# A nanobody against a Streptomyces SUKH-4 family immunity protein

Target, a SUKH-4 family immunity protein from Streptomyces (possibly one domain of it): MDSASGRNLIRFGIFGLGSSMYFDEASREVLYGRNPQDVELVNTSLSAFTQCVVRLGEIFPFYDEEADVDEWEAGAQGVEDVIREVDLDAYREGAYWYEFRWDVSMGDFRE

Starting nanobody (VHH): QVQLVESGGGSVQAGGSLRLSCAASGRTDSLKYMAWFRQAPGKERENVAVINVRGGKTYYAESVKGRFTISRDNAKNTVYLQMNSLKPEDTAVYYCAARSTIGGGFSRPFSYDYWGQGTQVTVSS

Backbone model:
Amino acid sequence: MDSASGRNLIRFGIFGLGSSMYFDEASREVLYGRNPQDVELVNTSLSAFTQCVVRLGEIFPFYDEEADVDEWEAGAQGVEDVIREVDLDAYREGAYWYEFRWDVSMGDFRE
Amino acid sequence: QVQLVESGGGSVQAGGSLRLSCAASGRTDSLKYMAWFRQAPGKERENVAVINVRGGKTYYAESVKGRFTISRDNAKNTVYLQMNSLKPEDTAVYYCAARSTIGGGFSRPFSYDYWGQGTQVTVSS
């Protein structure tokens, strides 16, 4: 059990250097962060997280290789729409999916 | 291997301006994001600004929006932080950071692969 603040967190993924994905057994939330004491919300439930991943996979690629800036933004809006539809409370400035949407708007998902 | 070297820190009166520089060297062609973070005494390291290396799009923490500007000189592999209207609350060690991945978390220190040594900024009233 990865619990430092009285929470029971189950680590189920590794994200980049020094960060992980966690599941909180009590709240049923999906979180990410450096360690159990330093985590932030990704999705309000595992079901919502799974739906986000599946739904985004259904619209990927978010744009084709020849897309322009307007098409990049349309792809990013599509990502935002999925997250807000599935799990509105997870979509907030500075949160994981908000920043993911920002990445999509930069055209880096053409590859 | 990427090396980041900050410069431009120092002391200034409230309301003043400073410009920080971060020179990147090494294998910089894989970088996706460069960022400025800061850490005040007794506080956690926090994001100040982020720039996407390829497209130049920028992100700012709410506390500095409208006062700070991040920019990049591609020819020199250098990122800048122009800090205007400085407040005593801006006093901190400022760190340059870079990452070669995309995805959420670009405002979080744990998402960055490379870090500079930091440069002190002190704003006196």
């Amino acid at each position: 059990m990865d619990s430092a603040s009285g929470r029971n967190l189950i680590r189920f993924g590794i994200f980049g250097l020094g960060s992980s994905m966690y599941f909180d057994e009590a709240s049923r939330e999906v979180l990410y962060g450096r360690n159990p004491q330093d985590v932030e919300l990704v999705n309000t439930s595992l079901s919502a997280f799974t739906q986000c991943v599946v739904r985004l996979g259904e619209i990927f690629p978010f744009y084709d290789e020849e897309a322009d800036v307007d098409e990049w933004e349309a792809g990013a809006q599509g990502v935002e729409d999925v997250i807000r539809e599935v799990d509105l409370d997870a979509y907030r400035e500075g949160a994981y999916w908000y920043e993911f949407r920002w990445d999509v708007s930069m055209g880096d998902f053409r590859e | 291997q990427v090396q980041l070297v900050e410069s431009g820190g120092g002391s200034v009166q409230a309301g003043g301006s400073l410009r920080l520089s971060c020179a990147a060297s090494g294998r910089t062609d894989s970088l996706k994001y460069m960022a400025w973070f800061r850490q005040a005494p007794g506080k956690e390291r926090e994001n100040v600004a982020v720039i996407n290396v390829r497209g130049g799009k920028t992100y700012y923490a709410e506390s500095v929006k409208g006062r700070f500007t991040i920019s990049r000189d591609n020819a020199k592999n250098t990122v800048y932080l122009q800090m205007n209207s400085l407040k005593p609350e801006d006093t901190a060690v400022y760190y340059c950071a870079a990452r070669s991945t995309i995805g959420g978390g670009f405002s979080r220190p744990f998402s960055y692969d490379y870090w500079g040594q930091g440069t002190q900024v002190t704003v006196s009233s």

The site centers on a target helix that displays acidic E99 and D103 beside nonpolar W102 and M106. Loop residue D108 follows the helix, and the site extends to strand residues R34 and E40. The nanobody meets this surface with its three binding loops, CDR1, CDR2 and CDR3.

All structures and binding outcomes here are computed, and none is measured. Residues are numbered sequentially along each chain, without an antibody numbering scheme. Each candidate makes a substitution in the nanobody and is compared with the running best, initially the starting design.

## The W102 helix and the R34 strand

What does K57A in CDR2 do to the complex?

Prediction: It destabilizes the complex, so the starting design stays. Binder K57 lies against target W102 and M106 and hydrogen bonds to target S105. Alanine has neither the long carbon chain nor the polar tip, and no reliable pose emerges. Both features may contribute.

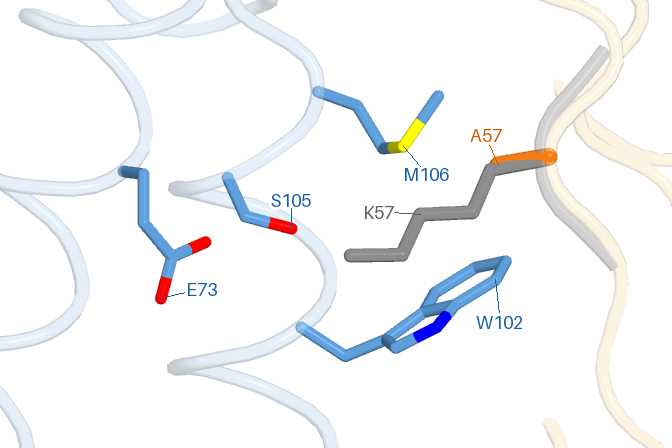
K57A, overlaid on the earlier pose near target E73, W102, S105 and M106, with the old side chain gray, the new one orange and target residues blue. Each close-up shows one of several predicted models, with close polar atoms joined by dashes; the description keeps to bonds found in a majority of the models.

How does F106Y in CDR3 fare?

Prediction: The candidate ranks lower and is dropped. Binder F106 rests against target E99 and W102, and its backbone hydrogen bonds to E99. Tyrosine keeps the ring but adds a hydroxyl, which may be hard to accommodate here. With the pose uncertain, that remains a guess.

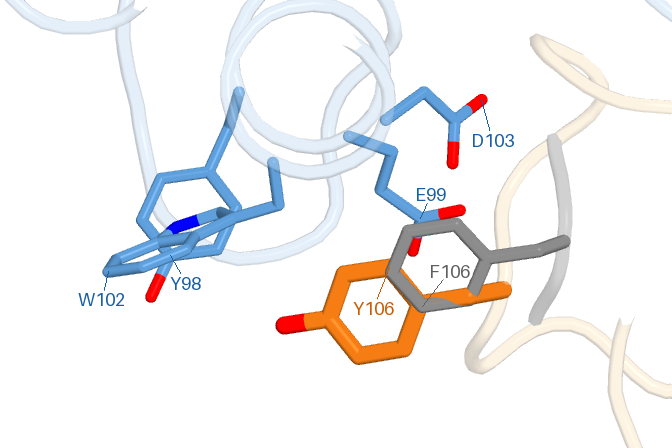
F106Y with target Y98, E99, W102 and D103.

What is the effect of F110E, further along CDR3?

Prediction: Binding is much weaker, and F110 stays. Its ring covers target S19, Y32, G33 and R34. Glutamate could in principle pair with that arginine, yet the candidate has no dependable pose. Losing a broad nonpolar surface and partly burying a charge probably outweigh any attraction.

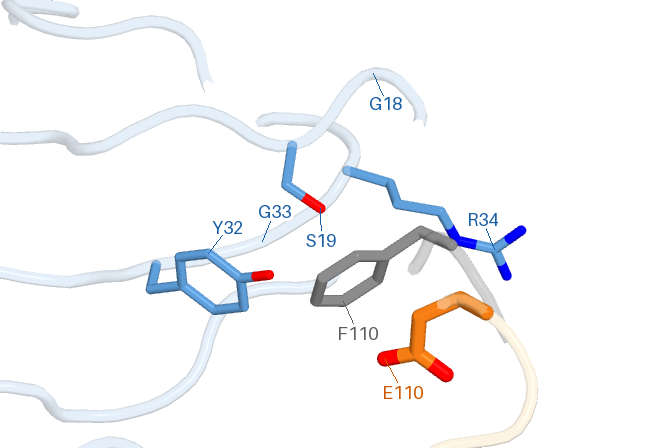
F110E with target G18, S19, Y32, G33 and R34.

How does F106V compare with the running best?

Prediction: It ranks far lower and is not kept. Valine is nonpolar but shorter than phenylalanine, and it branches close to the backbone. In this design it may be unable to replace the ring against target E99 and W102, and the model cannot place the binder with confidence.

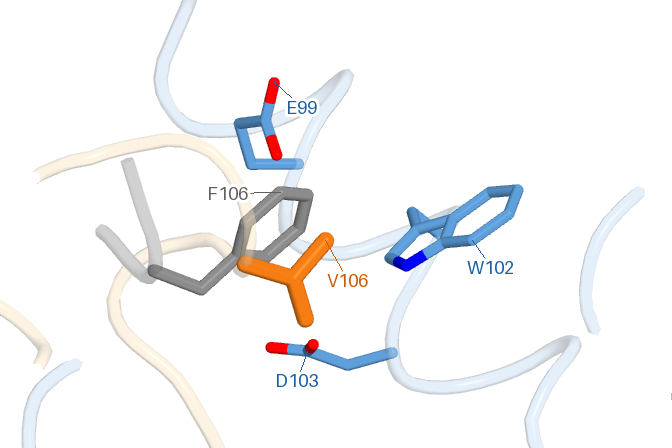
F106V with target E99, W102 and D103.

What follows from D113G, near the end of CDR3?

Prediction: Binding is essentially unchanged, and the starting design remains the running best. Binder D113 touches target L17, whereas glycine makes no lasting contact. A carboxylate is a poor partner for leucine, so there is probably little to lose.

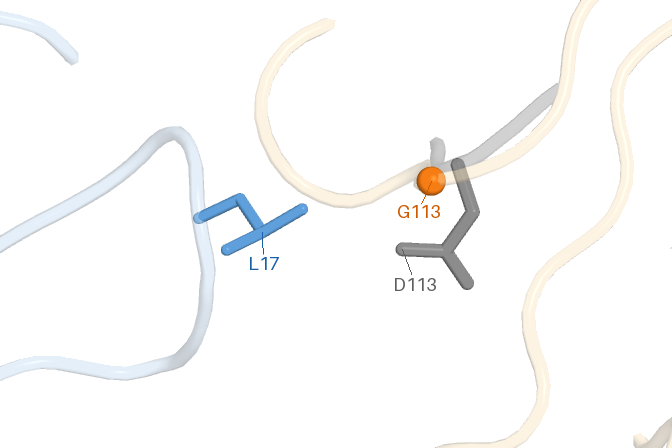
D113G with target L17.

How does the complex respond to R54K in CDR2?

Prediction: The effect is neutral, and R54 is retained. The arginine forms a salt bridge with target D108 but also sits near the positive charge of target R110. Lysine only grazes D108. Either the bridge is worth little, or easing the repulsion offsets its loss.

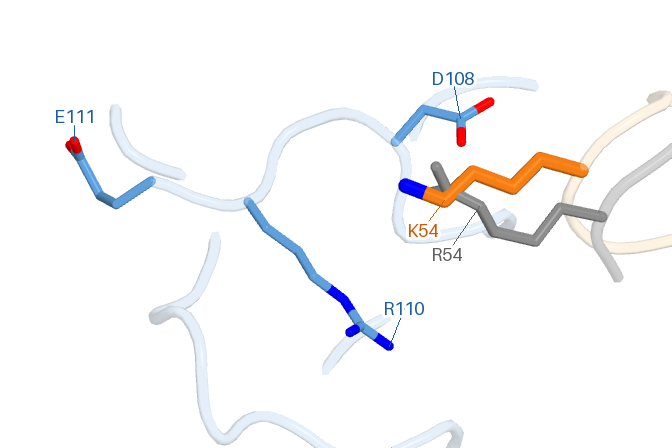
R54K with target D108, R110 and E111.

What does F106G do?

Prediction: It impairs binding and is discarded. Glycine removes the side chain that meets target E99 and W102, may loosen the loop, and leaves the pose unresolved. It costs less than valine does, so lost volume alone cannot explain the results at this position.

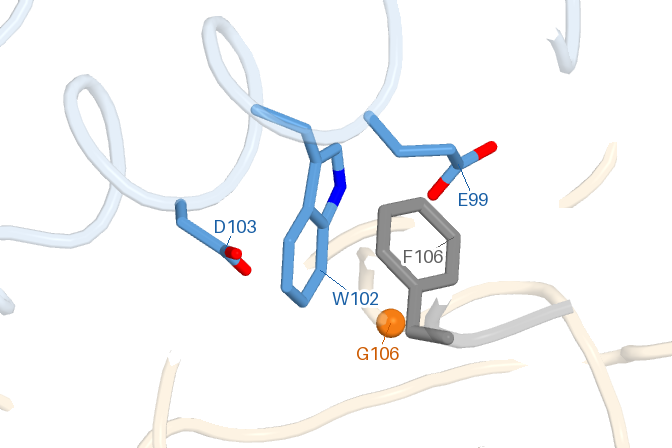
F106G with target E99, W102 and D103.

## Around target D103 and M106

What happens with Y33L in CDR1?

Prediction: The candidate ranks about level, and the running best stands. Binder Y33 contacts target W102 and D103 and hydrogen bonds to D103. Leucine instead meets target M106 in a shifted pose. Binder N52 gives up its hydrogen bond to target D108 and reaches W72, binder K57 gains a salt bridge with target E73, and the CDR3 backbone exchanges hydrogen bonds. Gains and losses appear to balance.

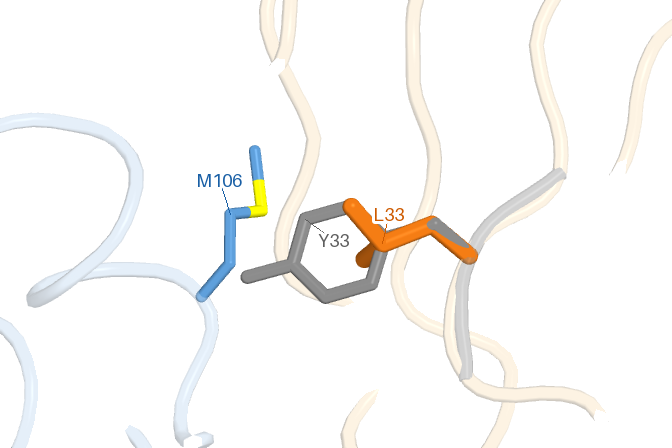
Y33L with target M106, the old binder overlaid on the new pose.

What is the effect of G55A in CDR2?

Prediction: The effect is positive, and this candidate becomes the running best. Binder G55 only brushes target M106, while alanine's methyl group settles against it. The added nonpolar contact plausibly helps, and alanine may also make the loop less flexible.

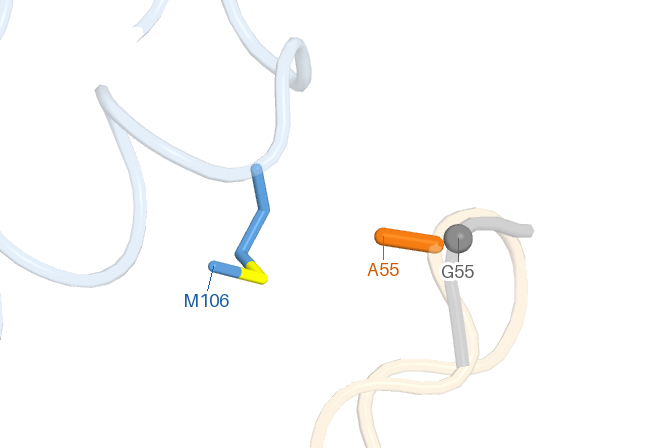
G55A with target M106.

How does F110Y fare?

Prediction: It greatly destabilizes the complex and is rejected. Although the aromatic ring survives, no trustworthy pose replaces the fit of binder F110 against target S19, Y32, G33 and R34. Together with the glutamate result, this suggests a snug patch that accepts polar groups poorly.

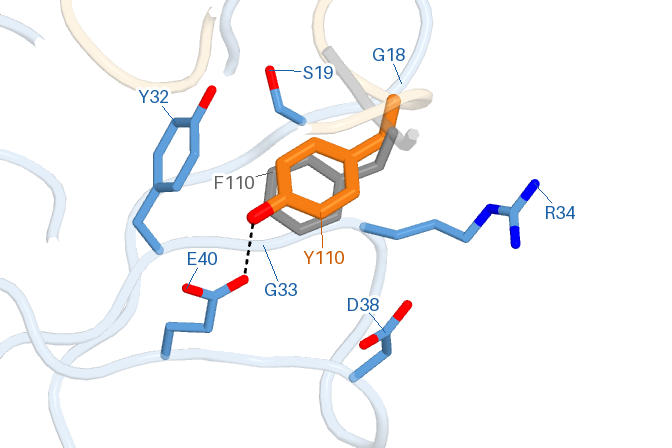
F110Y with target S19, Y32, G33, R34, D38 and E40.

Where does F106H rank?

Prediction: It ranks far lower, leaving the G55A design as the running best. Histidine offers a smaller, more polar ring to target E99 and W102, and the resulting pose is uncertain. A flat ring alone seems insufficient to stand in for binder F106.

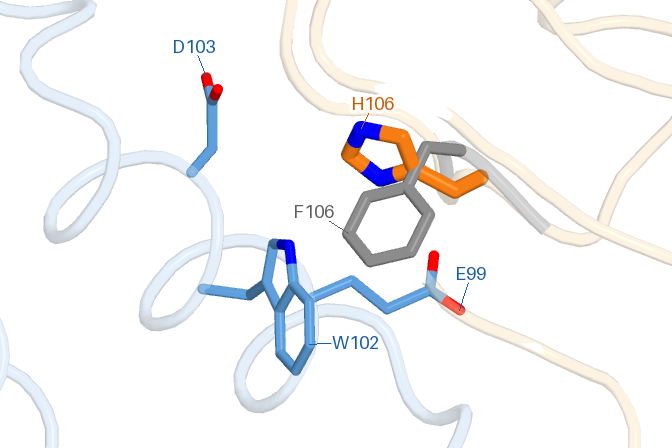
F106H, overlaid on the earlier pose, with target E99, W102 and D103.

What does Y33K do to binding?

Prediction: It improves binding, making Y33K/G55A the running best. Where tyrosine touches and hydrogen bonds to target D103, lysine forms salt bridges with both D103 and D108. A flexible, positive side chain suits this acidic pair, which likely explains the gain. Elsewhere, binder R54 pairs with target E65, binder F106 reaches target D103, and binder A55 trades target M106 for W72.

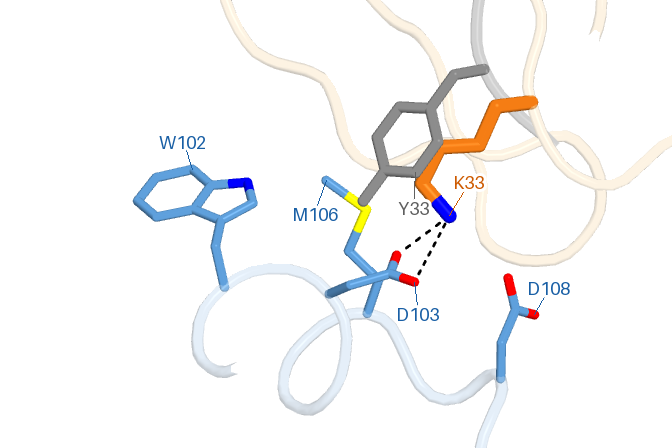
Y33K with target W102, D103, M106 and D108.

What does F106V do in the Y33K/G55A background?

Prediction: Binding is much stronger, and Y33K/G55A/F106V becomes the running best. The pose shifts. Binder V106 keeps the contact with target W102 and the backbone hydrogen bond to E99, and its backbone now also bonds to target D103.

Binder K33 loses its salt bridge with target D103 but keeps D108 and, along with binder V50, presses against target M106. Binder N52 exchanges its side-on contact with M106 and its bond to D108 for a hydrogen bond to the M106 backbone.

The same substitution ranks far lower in the starting design, so its value depends on context. The smaller side chain may permit a seating that the earlier substitutions support, though these candidates do not separate the roles of K33 and A55.

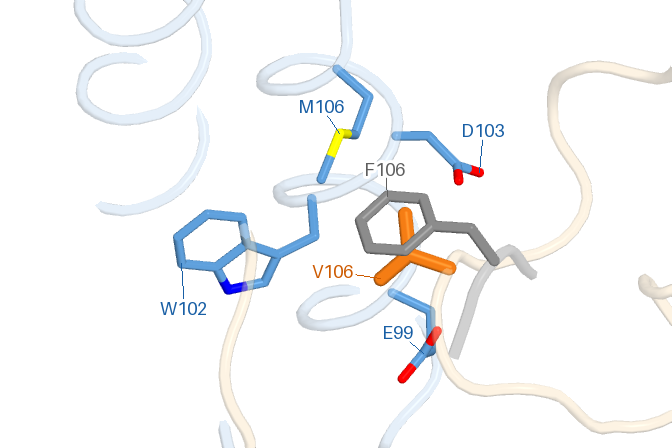
F106V with target E99, W102, D103 and M106, the old binder overlaid on the new pose.

## The loops facing target D108, E99 and Y98

How does I102L in CDR3 compare?

Prediction: It makes no appreciable difference to binding and is not carried forward. Isoleucine and leucine both lie against target D108. They have the same volume, and this contact seems indifferent to where the chain branches.

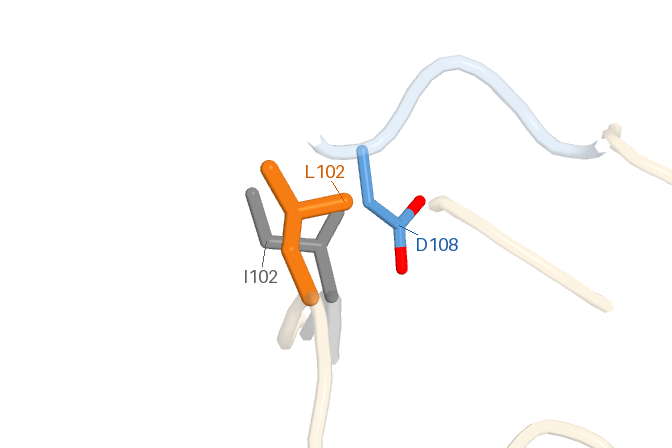
I102L with target D108.

What follows from L31I in CDR1?

Prediction: The ranking holds steady, and L31 stays. Neither side chain makes a persistent contact with the target, so exchanging these similar residues has little opportunity to alter the interface.

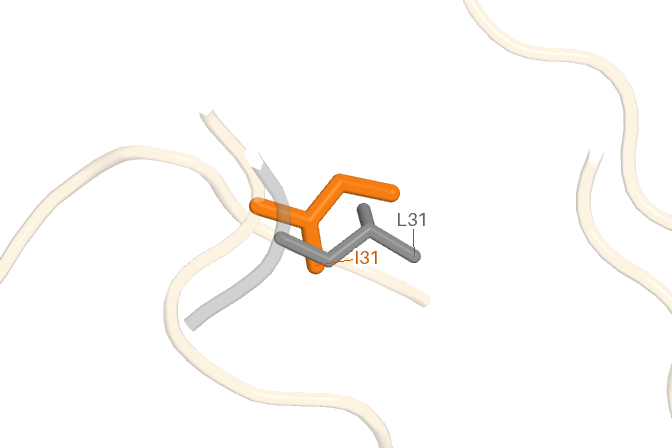
L31I, with no target residue close enough to be drawn.

What is the effect of S107R in CDR3?

Prediction: The effect is strongly negative, and serine is retained. Binder S107 hydrogen bonds to target E99 through both backbone and side chain. Arginine replaces those bonds with salt bridges to target E93 and E99 and a contact with W102.

Despite some new contacts in CDR1 and CDR2, binder K57 loses its packing against target E73 and its bond to the S105 side chain, and binder Y59 loses its bond to target Y98. The bulky arginine probably disturbs a close fit that the extra salt bridges cannot make up for.

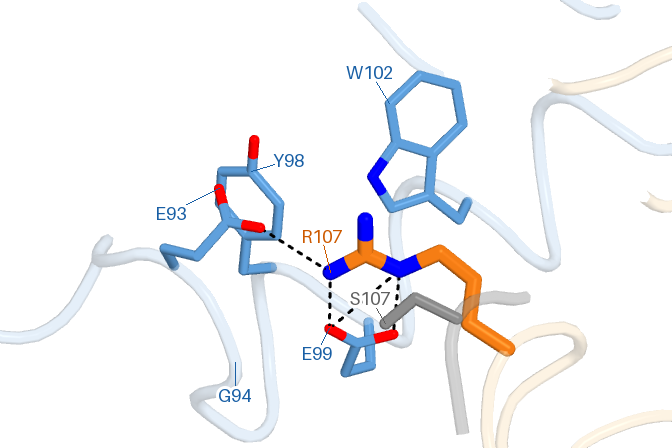
S107R with target E93, G94, Y98, E99 and W102.

How does the complex respond to I102V?

Prediction: Its stability is about the same, so the running best is unchanged. Valine still reaches target D108, and binder F110 picks up a contact with target L17 without evident benefit. Binder position 102 appears to tolerate modest changes in size as well as shape.

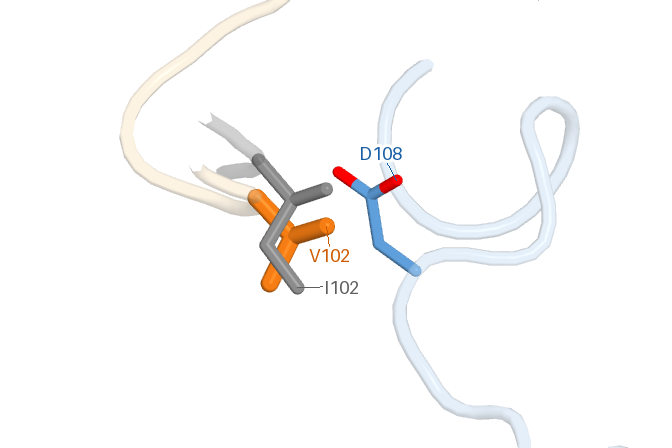
I102V with target D108.

What does Y59Q in CDR2 do?

Prediction: It sharply impairs binding and is set aside. In the running best, binder Y59 lies against target Y98 and W102 and hydrogen bonds to Y98. Glutamine touches W102 and M106 but leaves Y98, and the pose moves.

Binder K57 loses target V69 and E73, including the salt bridge. Binder K33 and N52 regain their bonds to target D103 and D108, respectively, but apparently too little is recovered. The tyrosine likely helps seat CDR2 against the target's aromatic residues.

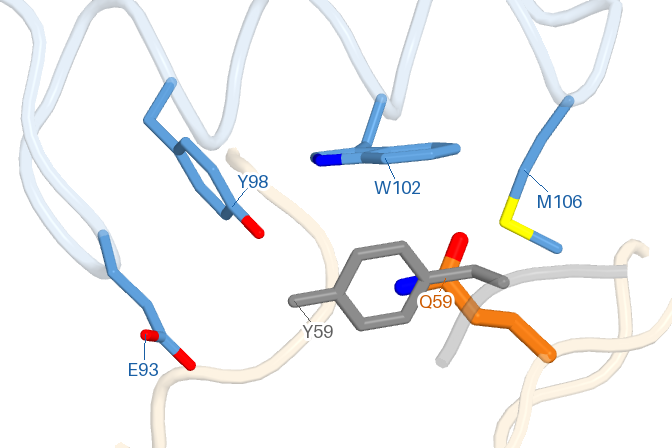
Y59Q with target E93, Y98, W102 and M106.

Where does K33G rank?

Prediction: It ranks far lower, so lysine stays. Glycine gives up both the packing against target M106 and the salt bridge with D108. Binder R99 finds target D103, but binder K57 and Y59 lose their hydrogen bonds to target S105 and Y98. The lysine seems to support the wider interface, and both its length and its charge may matter.

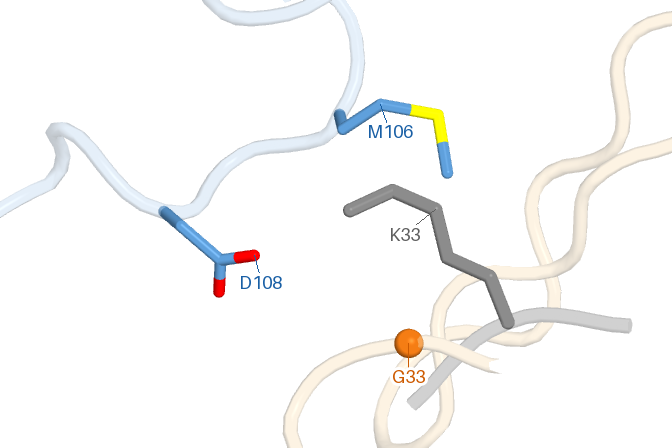
K33G with target M106 and D108.

## What this target wants from a binder

The best design overall is Y33K/G55A/F106V. It has a confidently modelled interface and is predicted to bind much more strongly than the starting design.

Final nanobody: QVQLVESGGGSVQAGGSLRLSCAASGRTDSLKKMAWFRQAPGKERENVAVINVRAGKTYYAESVKGRFTISRDNAKNTVYLQMNSLKPEDTAVYYCAARSTIGGGVSRPFSYDYWGQGTQVTVSS

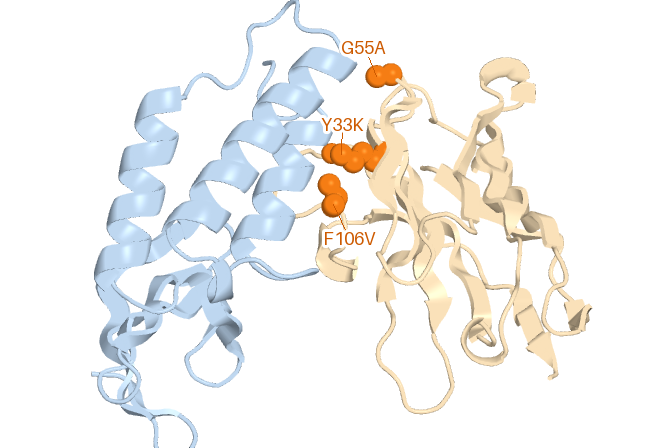
The whole final complex, with the target pale blue, the binder pale orange and the side chains that differ from the start as orange spheres.

The predictions favor a binder that covers target W102 and M106 while offering hydrogen bonds and positive charge to the surrounding acids. At binder position 33 they favor lysine, which spans target M106 and D108. In CDR2 they favor a small alanine at 55 against target W72, a long lysine at 57 reaching target E73 and S105, and tyrosine at 59 against target Y98 and W102.

In CDR3, the backbone of binder residues 103 to 107 hydrogen bonds to target E99, D103 and D108. Compact side chains are favored there: serine at 107 and, once K33 and A55 are present, valine at 106. Without that pair, phenylalanine ranks above every replacement tried at 106. Binder R108 keeps its salt bridge with target E40, although no candidate tests it.

The predictions argue against stripping the side chain from binder position 33 or 57, replacing the ring at 59 with glutamine, or placing arginine at 107 merely because acids lie nearby. They also disfavor glutamate and tyrosine at 110 in the earlier designs, although F110 is not among the final design's steady contacts. The substitutions tried at binder positions 31, 54, 102 and 113 leave predicted binding about the same.